# A Small Protein Binder on a Strand of a Rotaria Poly [ADP-ribose] Polymerase

The target is a poly [ADP-ribose] polymerase from Rotaria, or possibly one domain of it. Enzymes of this family transfer ADP-ribose units from NAD+ to their substrates. The structures here, and every verdict on binding, are computed; nothing has been measured.

Target sequence: MNAEKFLYHGCSDVAALNITQDYFNRSFAGKNGTVYGNGVYFSSMASYSHSYAVPNKHGKRCMFYARVLVGHTTLGDTTMKVCPQNYQTTTDGEHIYVTYHDTQAYRQYLICYK

The binder is a single chain of 63 residues.

Starting design: MLMFKYPGDSAVIKVEKIDNEYHIRVYDSNGKLVQEAIRTDISSELTVPLKDGFEVKIKEFLQ

The predicted pose of the binder on its target:
Amino acid sequence: MNAEKFLYHGCSDVAALNITQDYFNRSFAGKNGTVYGNGVYFSSMASYSHSYAVPNKHGKRCMFYARVLVGHTTLGDTTMKVCPQNYQTTTDGEHIYVTYHDTQAYRQYLICYK
Amino acid sequence: MLMFKYPGDSAVIKVEKIDNEYHIRVYDSNGKLVQEAIRTDISSELTVPLKDGFEVKIKEFLQ
């Protein structure tokens, strides 16, 4: 099992500044959805993360390419506020991974585009 | 290695670190290499120009 994946995270430019300073902490939980748990959302598909990379007033969009400690994953649901015991992430079973601890993800690259 | 497919555009941008150099390659929708550059530092921000005036800016965070 691959314990680490490189995954995308799209966000506002304000959030990008905050993540640059404060990493992917719990304050970002629920910003990109909650269907698979109330945590921080990452995707292997840049096209999915693009929908969350909302443009600022100048049209700039922000997306991180992050190293994420996914470990053992399990299917997430809307009731989850913490990861089930013995799992480190929750998932949609396809391309979405949700983290619940501040140290699970590291922003390796910031990508800004229009 | 970073691989970014520009949304709504067929361009793919790959950034690979080899030794102390960053090798930037841009591929079109047919997989043809259409741009290539080498940088030694992208922590301050790298700008990759695309066609029609579009561009992508990339910053790497060091550990």

The site centers on a target strand running from Y106 to Y113, with K114 just beyond it. Y8, M63, F64 and Y65 lie on neighboring strands, and T20, A46 and H50 on helices. It is largely greasy and rich in tyrosine.

Two binder strands meet it. In strand 6, K57, K59 and F61 pair backbone to backbone with the target's C112, L110 and Q108. F61 also lays its ring against T20, Y106, R107 and L110, while E60 hydrogen-bonds to Q108 and Y109. In strand 1, L2 and F4 cover the target's nonpolar side chains, and the backbone of M3 hydrogen-bonds to Y8. In the loop that follows, Y6 and P7 reach Y113, and P7 also meets H50.

## 1. F4M, I58M and K59L

The first candidate carries three replacements. Binder F4 lies against the target's M63, I111 and Y113; I58 makes slight contact with Y109 and L110; K59 pairs through its backbone with L110. The trio is predicted to be strongly deleterious, so the starting design remains the running best. The model finds no reliable placement for this candidate, so its contacts cannot explain the result, and the three effects cannot be separated.

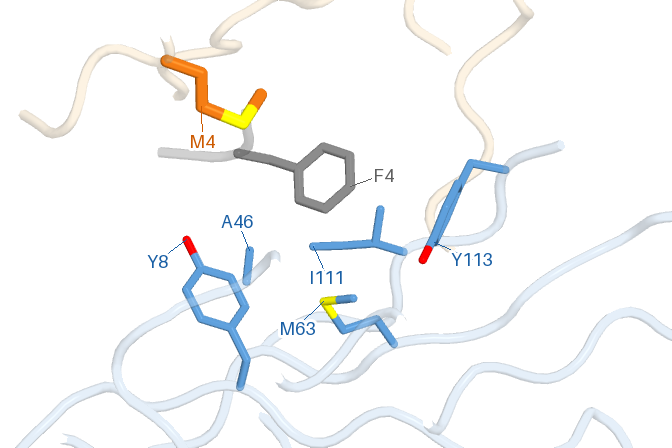
Binder replacement F4M near the target's Y8, A46, M63, I111 and Y113, with the old side chain gray, the new one orange and target residues blue; the variant is laid onto the earlier pose. Throughout, dashed lines are the polar contacts of just the one model drawn; only those that persist from model to model count as bonds in the text.

## 2. V56P

V56 sits in binder strand 6, in light contact with the target's I111, C112 and Y113. Replacing it with proline gives a far poorer predicted binder, and the running best is unchanged. No dependable pose emerges. A likely reason is that proline's rigid ring disturbs the strand.

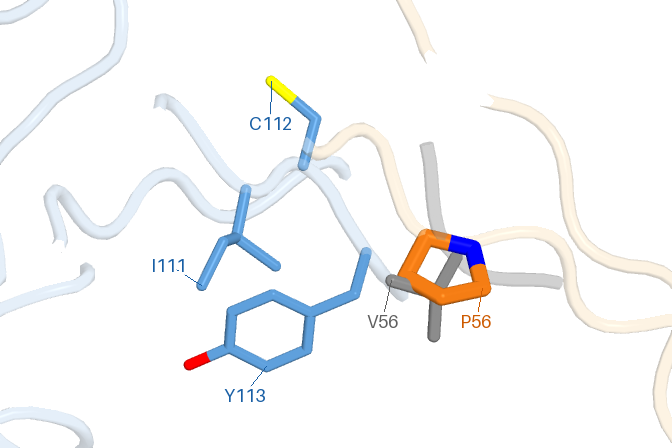
V56P beside the target's I111, C112 and Y113, laid onto the earlier pose.

## 3. K59R

K59 pairs with the target's L110 through its backbone, leaving its side chain without a marked contact. Arginine here is predicted to be neutral, and the running best stands. R59 keeps the pairing. Around it, F4 gains A46, I58 gains Y109 and F61 gains Q108, while E60 loses its hydrogen bond to Q108. The swap probably matters little because one long, positively charged side chain replaces another.

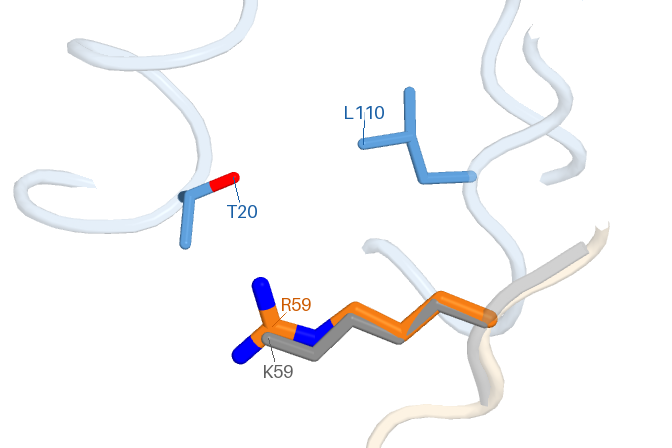
K59R with the target's T20 and L110.

## 4. K59P

The same lysine, with the same backbone pairing to the target's L110, now becomes proline. This candidate ranks far lower than the running best, which is retained. Its placement on the target is not predicted with confidence. Proline lacks the backbone hydrogen that strands commonly use in pairing, which may be why it fails where arginine is tolerated.

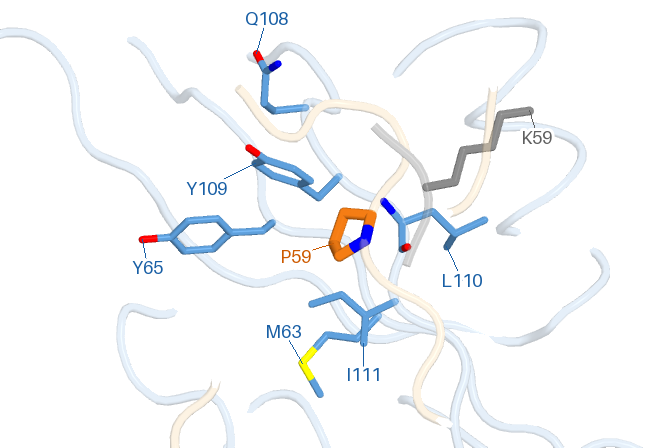
K59P near the target's M63, Y65, Q108, Y109, L110 and I111, laid onto the earlier pose.

## 5. M3I, S44N and F54H

M3 hydrogen-bonds to the target's Y8 through its backbone. S44, in a loop, has no lasting contact with the target, and F54, in strand 6, only grazes K114. Together, the three replacements are predicted to be beneficial, and all three enter the running best. I3 keeps the bond to Y8, H54 still only grazes K114, and F61 adds contact with Q108. Isoleucine's branched side chain generally suits strands, which may help, but no single replacement can be given the credit.

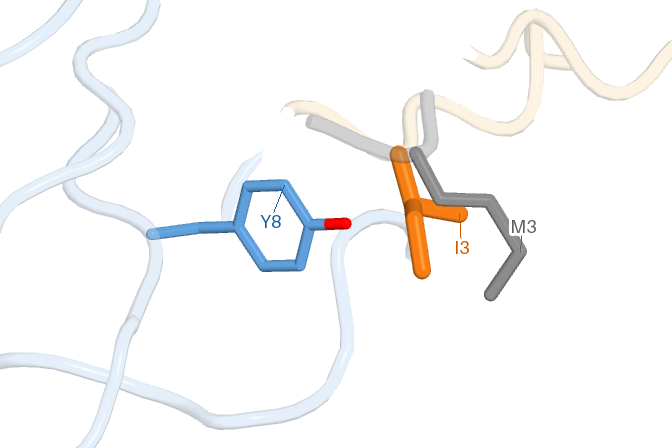
M3I beside the target's Y8.

## 6. F4M, E55F and F61L

F4 covers the target's M63, I111 and Y113; E55 lightly meets C112, Y113 and K114; F61 reaches T20, Y106, R107, Q108 and L110. With all three replaced, the candidate is a poorer predicted binder, and the running best holds. F55 gains firm contact with Y113 and K114 and a backbone pairing with K114. However, M4 loses M63, and L61 gives up T20 and Y106 while gaining F64. The loss of two aromatic rings may outweigh the one added, though the replacements are not tested separately here.

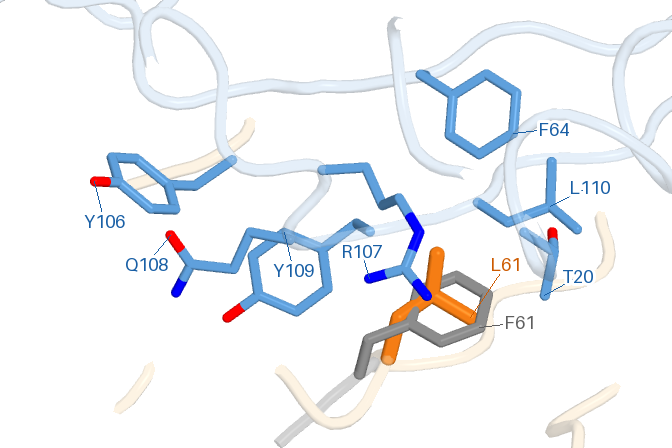
F61L among the target's T20, F64, Y106, R107, Q108, Y109 and L110.

## 7. K51P

K51 lies in a binder loop, away from the target. Proline at this position ranks higher, and K51P joins the running best. P51 touches nothing on the target either. Elsewhere, the backbone of M1 now hydrogen-bonds to Y65, I58 meets Y109, and F61 trades Y106 for F64. Proline may simply stiffen the loop; the contacts alone do not settle it.

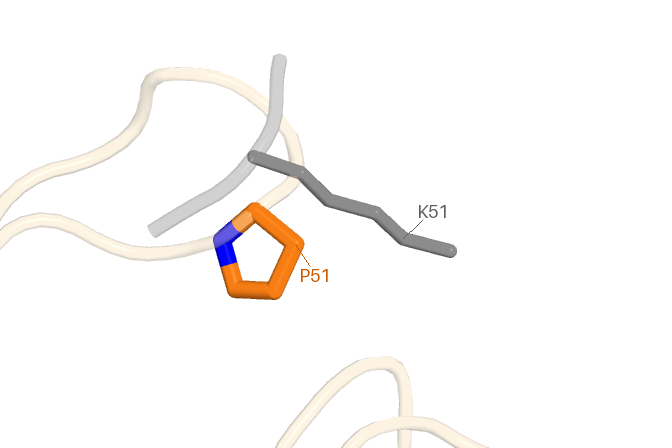
K51P in its binder loop, with no target residue close enough to be drawn.

## 8. Y6Q, K57T and K59I

Y6 rests on the target's Y113, and its side chain hydrogen-bonds to the backbone of K114. K57 and K59 pair through their backbones with C112 and L110. This combination is predicted to be strongly deleterious, leaving the running best as it was. T57 and I59 both keep their pairings, and I59 even adds side-chain contact with L110, but Q6 has no lasting hold on the target. F4 also loses M63. The missing tyrosine ring is one plausible cause, though the other two replacements may contribute.

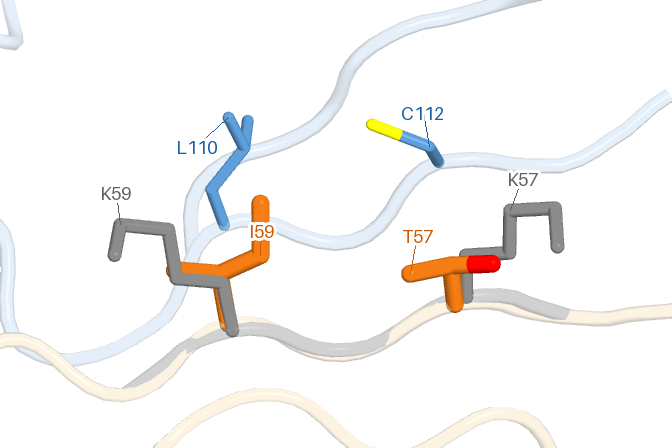
K57T and K59I beside the target's C112 and L110.

## 9. F4L

Here F4, which spans the target's M63, I111 and Y113, is replaced alone. Leucine makes a far poorer predicted binder, and phenylalanine stays in the running best. L4 retains only I111. F61 regains Y106 but loses F64 and Y109. The likely reason is size and shape: leucine is smaller and has no aromatic ring to cover the same patch.

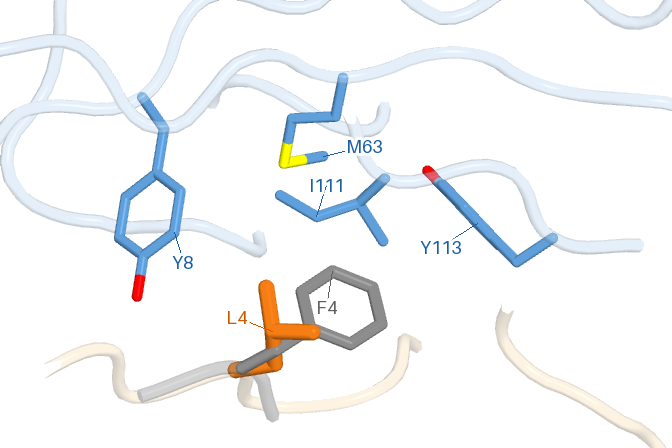
F4L with the target's Y8, M63, I111 and Y113.

## 10. L2H

L2, near the start of strand 1, nestles among the target's Y65, Y109 and I111. Exchanging it for histidine drops the candidate far below the running best, which does not change. H2 forms a hydrogen bond with Y109 and touches the target's F6, yet it leaves Y65 and I111. F4 is disturbed too, losing M63 and Y113. A polar ring is probably a poor substitute for a greasy side chain in this pocket.

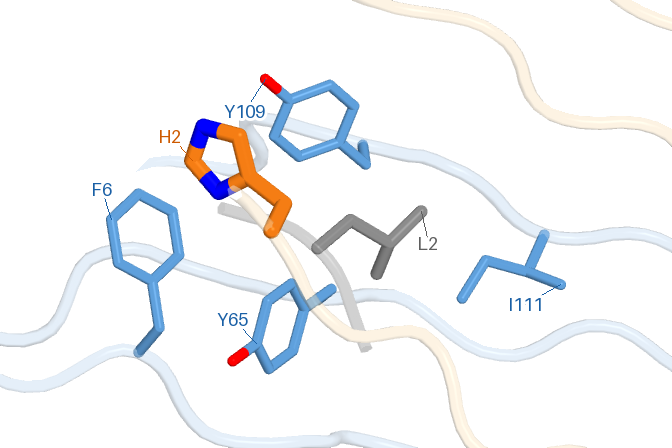
L2H near the target's F6, Y65, Y109 and I111.

## 11. E55L, K59W and F61I

E55 lightly meets the target's C112, Y113 and K114. K59 holds its backbone pairing with L110, and F61 touches T20, F64, R107, Q108, Y109 and L110. The combined replacements are predicted to be neutral, so the running best keeps its original residues. L55 still makes only light contact. W59 keeps the pairing and spreads over L110 and C112, whereas I61 loses T20, Y109 and L110. The large tryptophan may compensate for the smaller isoleucine, but that balance is not isolated.

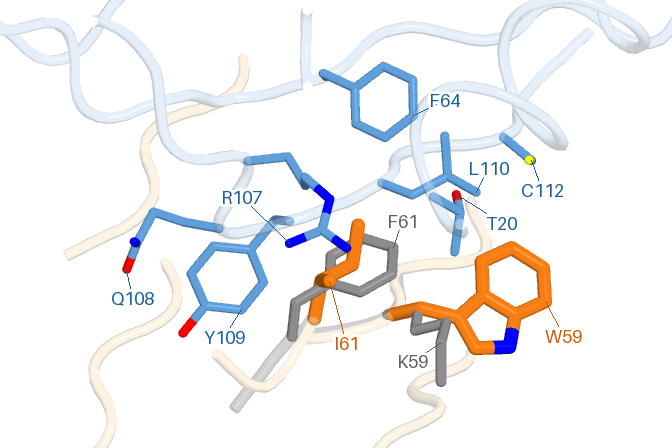
K59W and F61I with the target's T20, F64, R107, Q108, Y109, L110 and C112.

## 12. L2F, Y6K and K59P

L2 covers the target's Y65, Y109 and I111; Y6 meets Y113 and bonds to the backbone of K114; K59 pairs with L110. Replacing all three is predicted to be severely deleterious, and the running best remains. Again the model cannot place the binder reliably. K59P had a similarly large effect alone, so proline may be enough to explain this one, leaving L2F and Y6K unresolved.

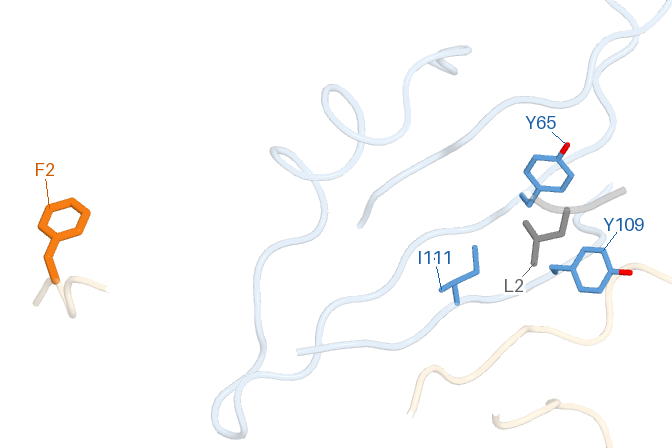
L2F by the target's Y65, Y109 and I111, laid onto the earlier pose.

## 13. L2F, Y6W and E60V

L2 and Y6 hold the same contacts as before, and E60 lies against the target's Y109. This candidate ranks far lower, with no change to the running best. F2 reaches the same three residues as L2, and V60 still meets Y109. W6 stays on Y113 but loses the hydrogen bond to K114's backbone, perhaps because tryptophan lacks tyrosine's hydroxyl. Whether that loss drives the result is uncertain.

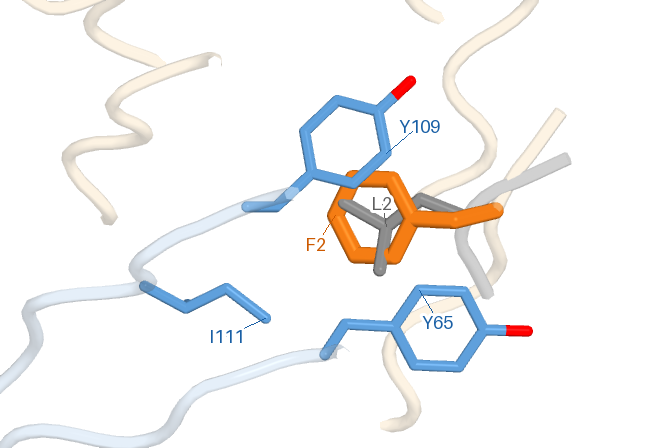
L2F among the target's Y65, Y109 and I111.

## 14. K5P

K5 lies in strand 1 between F4 and Y6, without lasting contact with the target. Proline here yields a better predicted binder, and K5P is carried forward. P5 now rests on the target's A46. V56 gains Y113 and E60 a hydrogen bond to Q108, while I58 loses Y109 and F61 loses F64. A compact, nonpolar proline plausibly suits a small, nonpolar alanine better than a charged lysine does.

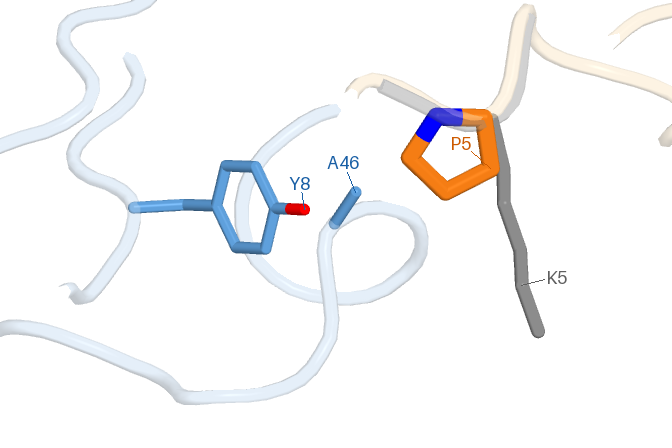
K5P near the target's Y8 and A46.

## 15. Y6Q, S43N and K59I

Y6 still meets the target's Y113 and the backbone of K114, S43 sits in a loop away from the target, and K59 pairs with L110. The set is predicted to be strongly deleterious, and the running best is kept. Q6 only skims Y113 and K114, N43 remains uninvolved, and I59 adds contact with L110. L2 loses Y109, and E60 loses its bond to Q108. Glutamine's lack of a ring may again matter, but K59I is present as well.

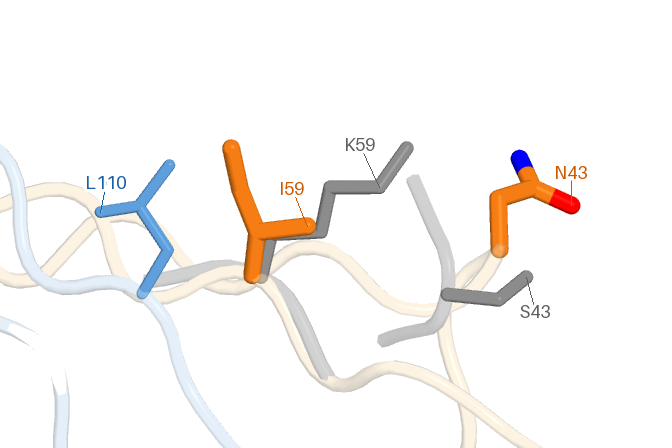
S43N and K59I, with the target's L110.

## 16. M1L

M1, at the very start of the binder, lightly touches the target's Y65. Leucine is predicted to be deleterious here, and methionine stays in the running best. L1 makes the same light contact, and nothing else changes noticeably. The contacts offer no explanation.

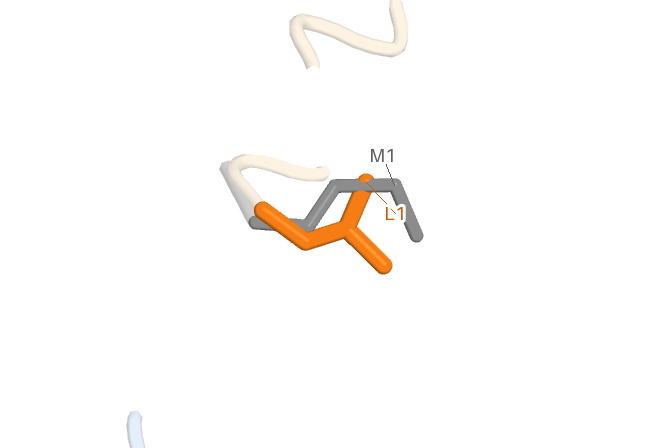
M1L at the start of the binder, with no target residue close enough to be drawn.

## 17. K59I

This candidate tests isoleucine at position 59 alone, where lysine pairs with the target's L110. It ranks far below the running best, which is unaltered. I59 keeps the backbone pairing and adds contact with L110, but L2 loses I111 and E60 loses its hydrogen bond to Q108. Those losses nearby may outweigh the local gain. The result also means that Y6Q cannot be blamed with certainty for the earlier combinations that included K59I.

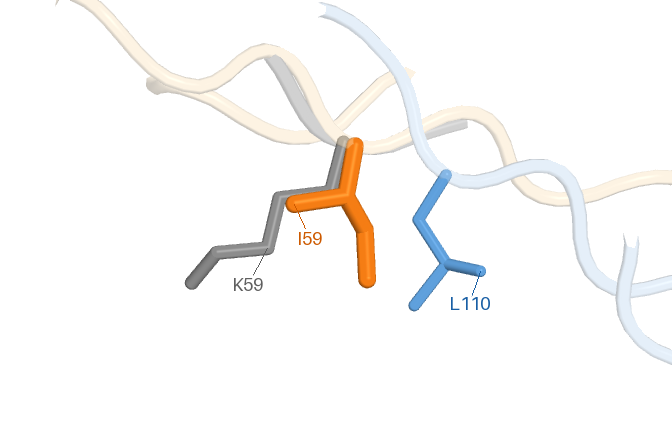
K59I beside the target's L110.

## 18. K57T

K57 pairs through its backbone with the target's C112. Threonine alone is predicted to be neutral, so lysine is retained. T57 preserves the pairing, P5 gains Y8, and F61 exchanges a backbone hydrogen bond to Y106 for one to Q108. The lysine's charge seems to matter little here, as long as the backbone pairing survives.

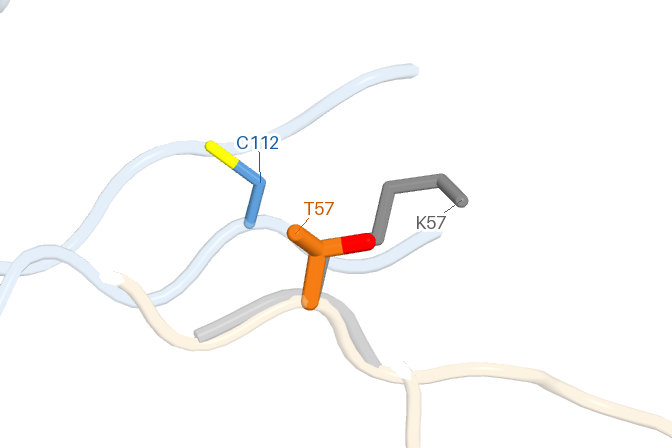
K57T beside the target's C112.

## 19. F4L

The leucine replacement returns, now in a background containing P5. F4 again covers the target's M63, I111 and Y113. The candidate is again a far poorer predicted binder, and F4 remains. L4 touches only I111, the whole pose shifts, and L2 loses Y109. As before, leucine probably fills too little of the space that the phenylalanine ring occupies.

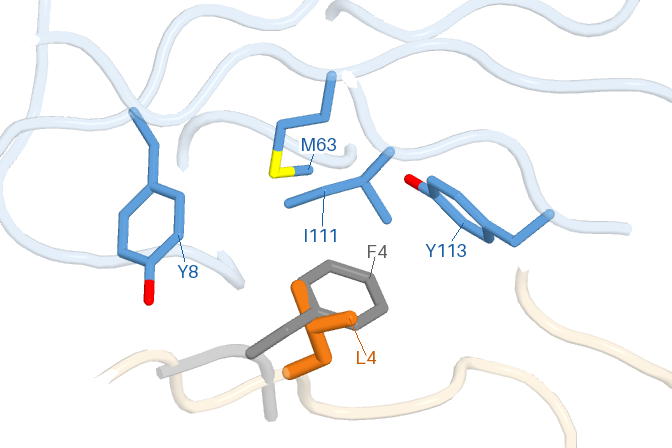
F4L with the target's Y8, M63, I111 and Y113.

## The best design

The overall best is the candidate that introduced K5P. It also carries M3I, S44N, F54H and K51P, and it ranks far above the starting design.

Final design: MLIFPYPGDSAVIKVEKIDNEYHIRVYDSNGKLVQEAIRTDISNELTVPLPDGHEVKIKEFLQ

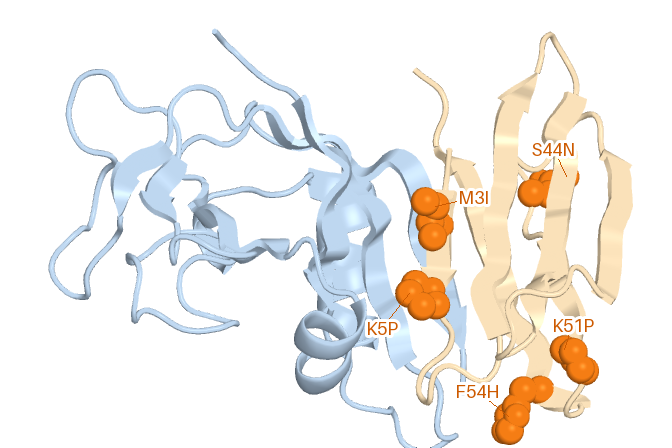
The final complex, with the target pale blue, the binder pale orange and the side chains that differ from the start shown as orange spheres.

## What this target wants from a binder

The predictions favor a binder strand that pairs with the target's strand at Q108, L110 and C112, supported by nonpolar side chains from a second strand. Position 4 calls for phenylalanine: leucine fails twice by itself, and methionine appears only in losing combinations. Position 2 favors leucine over histidine; phenylalanine there loses only in company, so its own effect is open. Tyrosine at position 6 is the safe choice, since glutamine, lysine and tryptophan all occur in losing sets, though never alone.

In strand 6, proline is best avoided at 56 and 59. Position 59 accepts lysine or arginine but not isoleucine, even though isoleucine adds contact; tryptophan is tolerated in one combination. Position 57 is more permissive. Phenylalanine at 61 offers broad contact, but its replacements were never isolated.

Proline is favored at 5, where it meets A46, and in the loop at 51, away from the target. The same residue can therefore help or harm depending on whether its position must pair with the target. Finally, an added contact is no guarantee of a better predicted binder: what the neighboring residues lose counts too.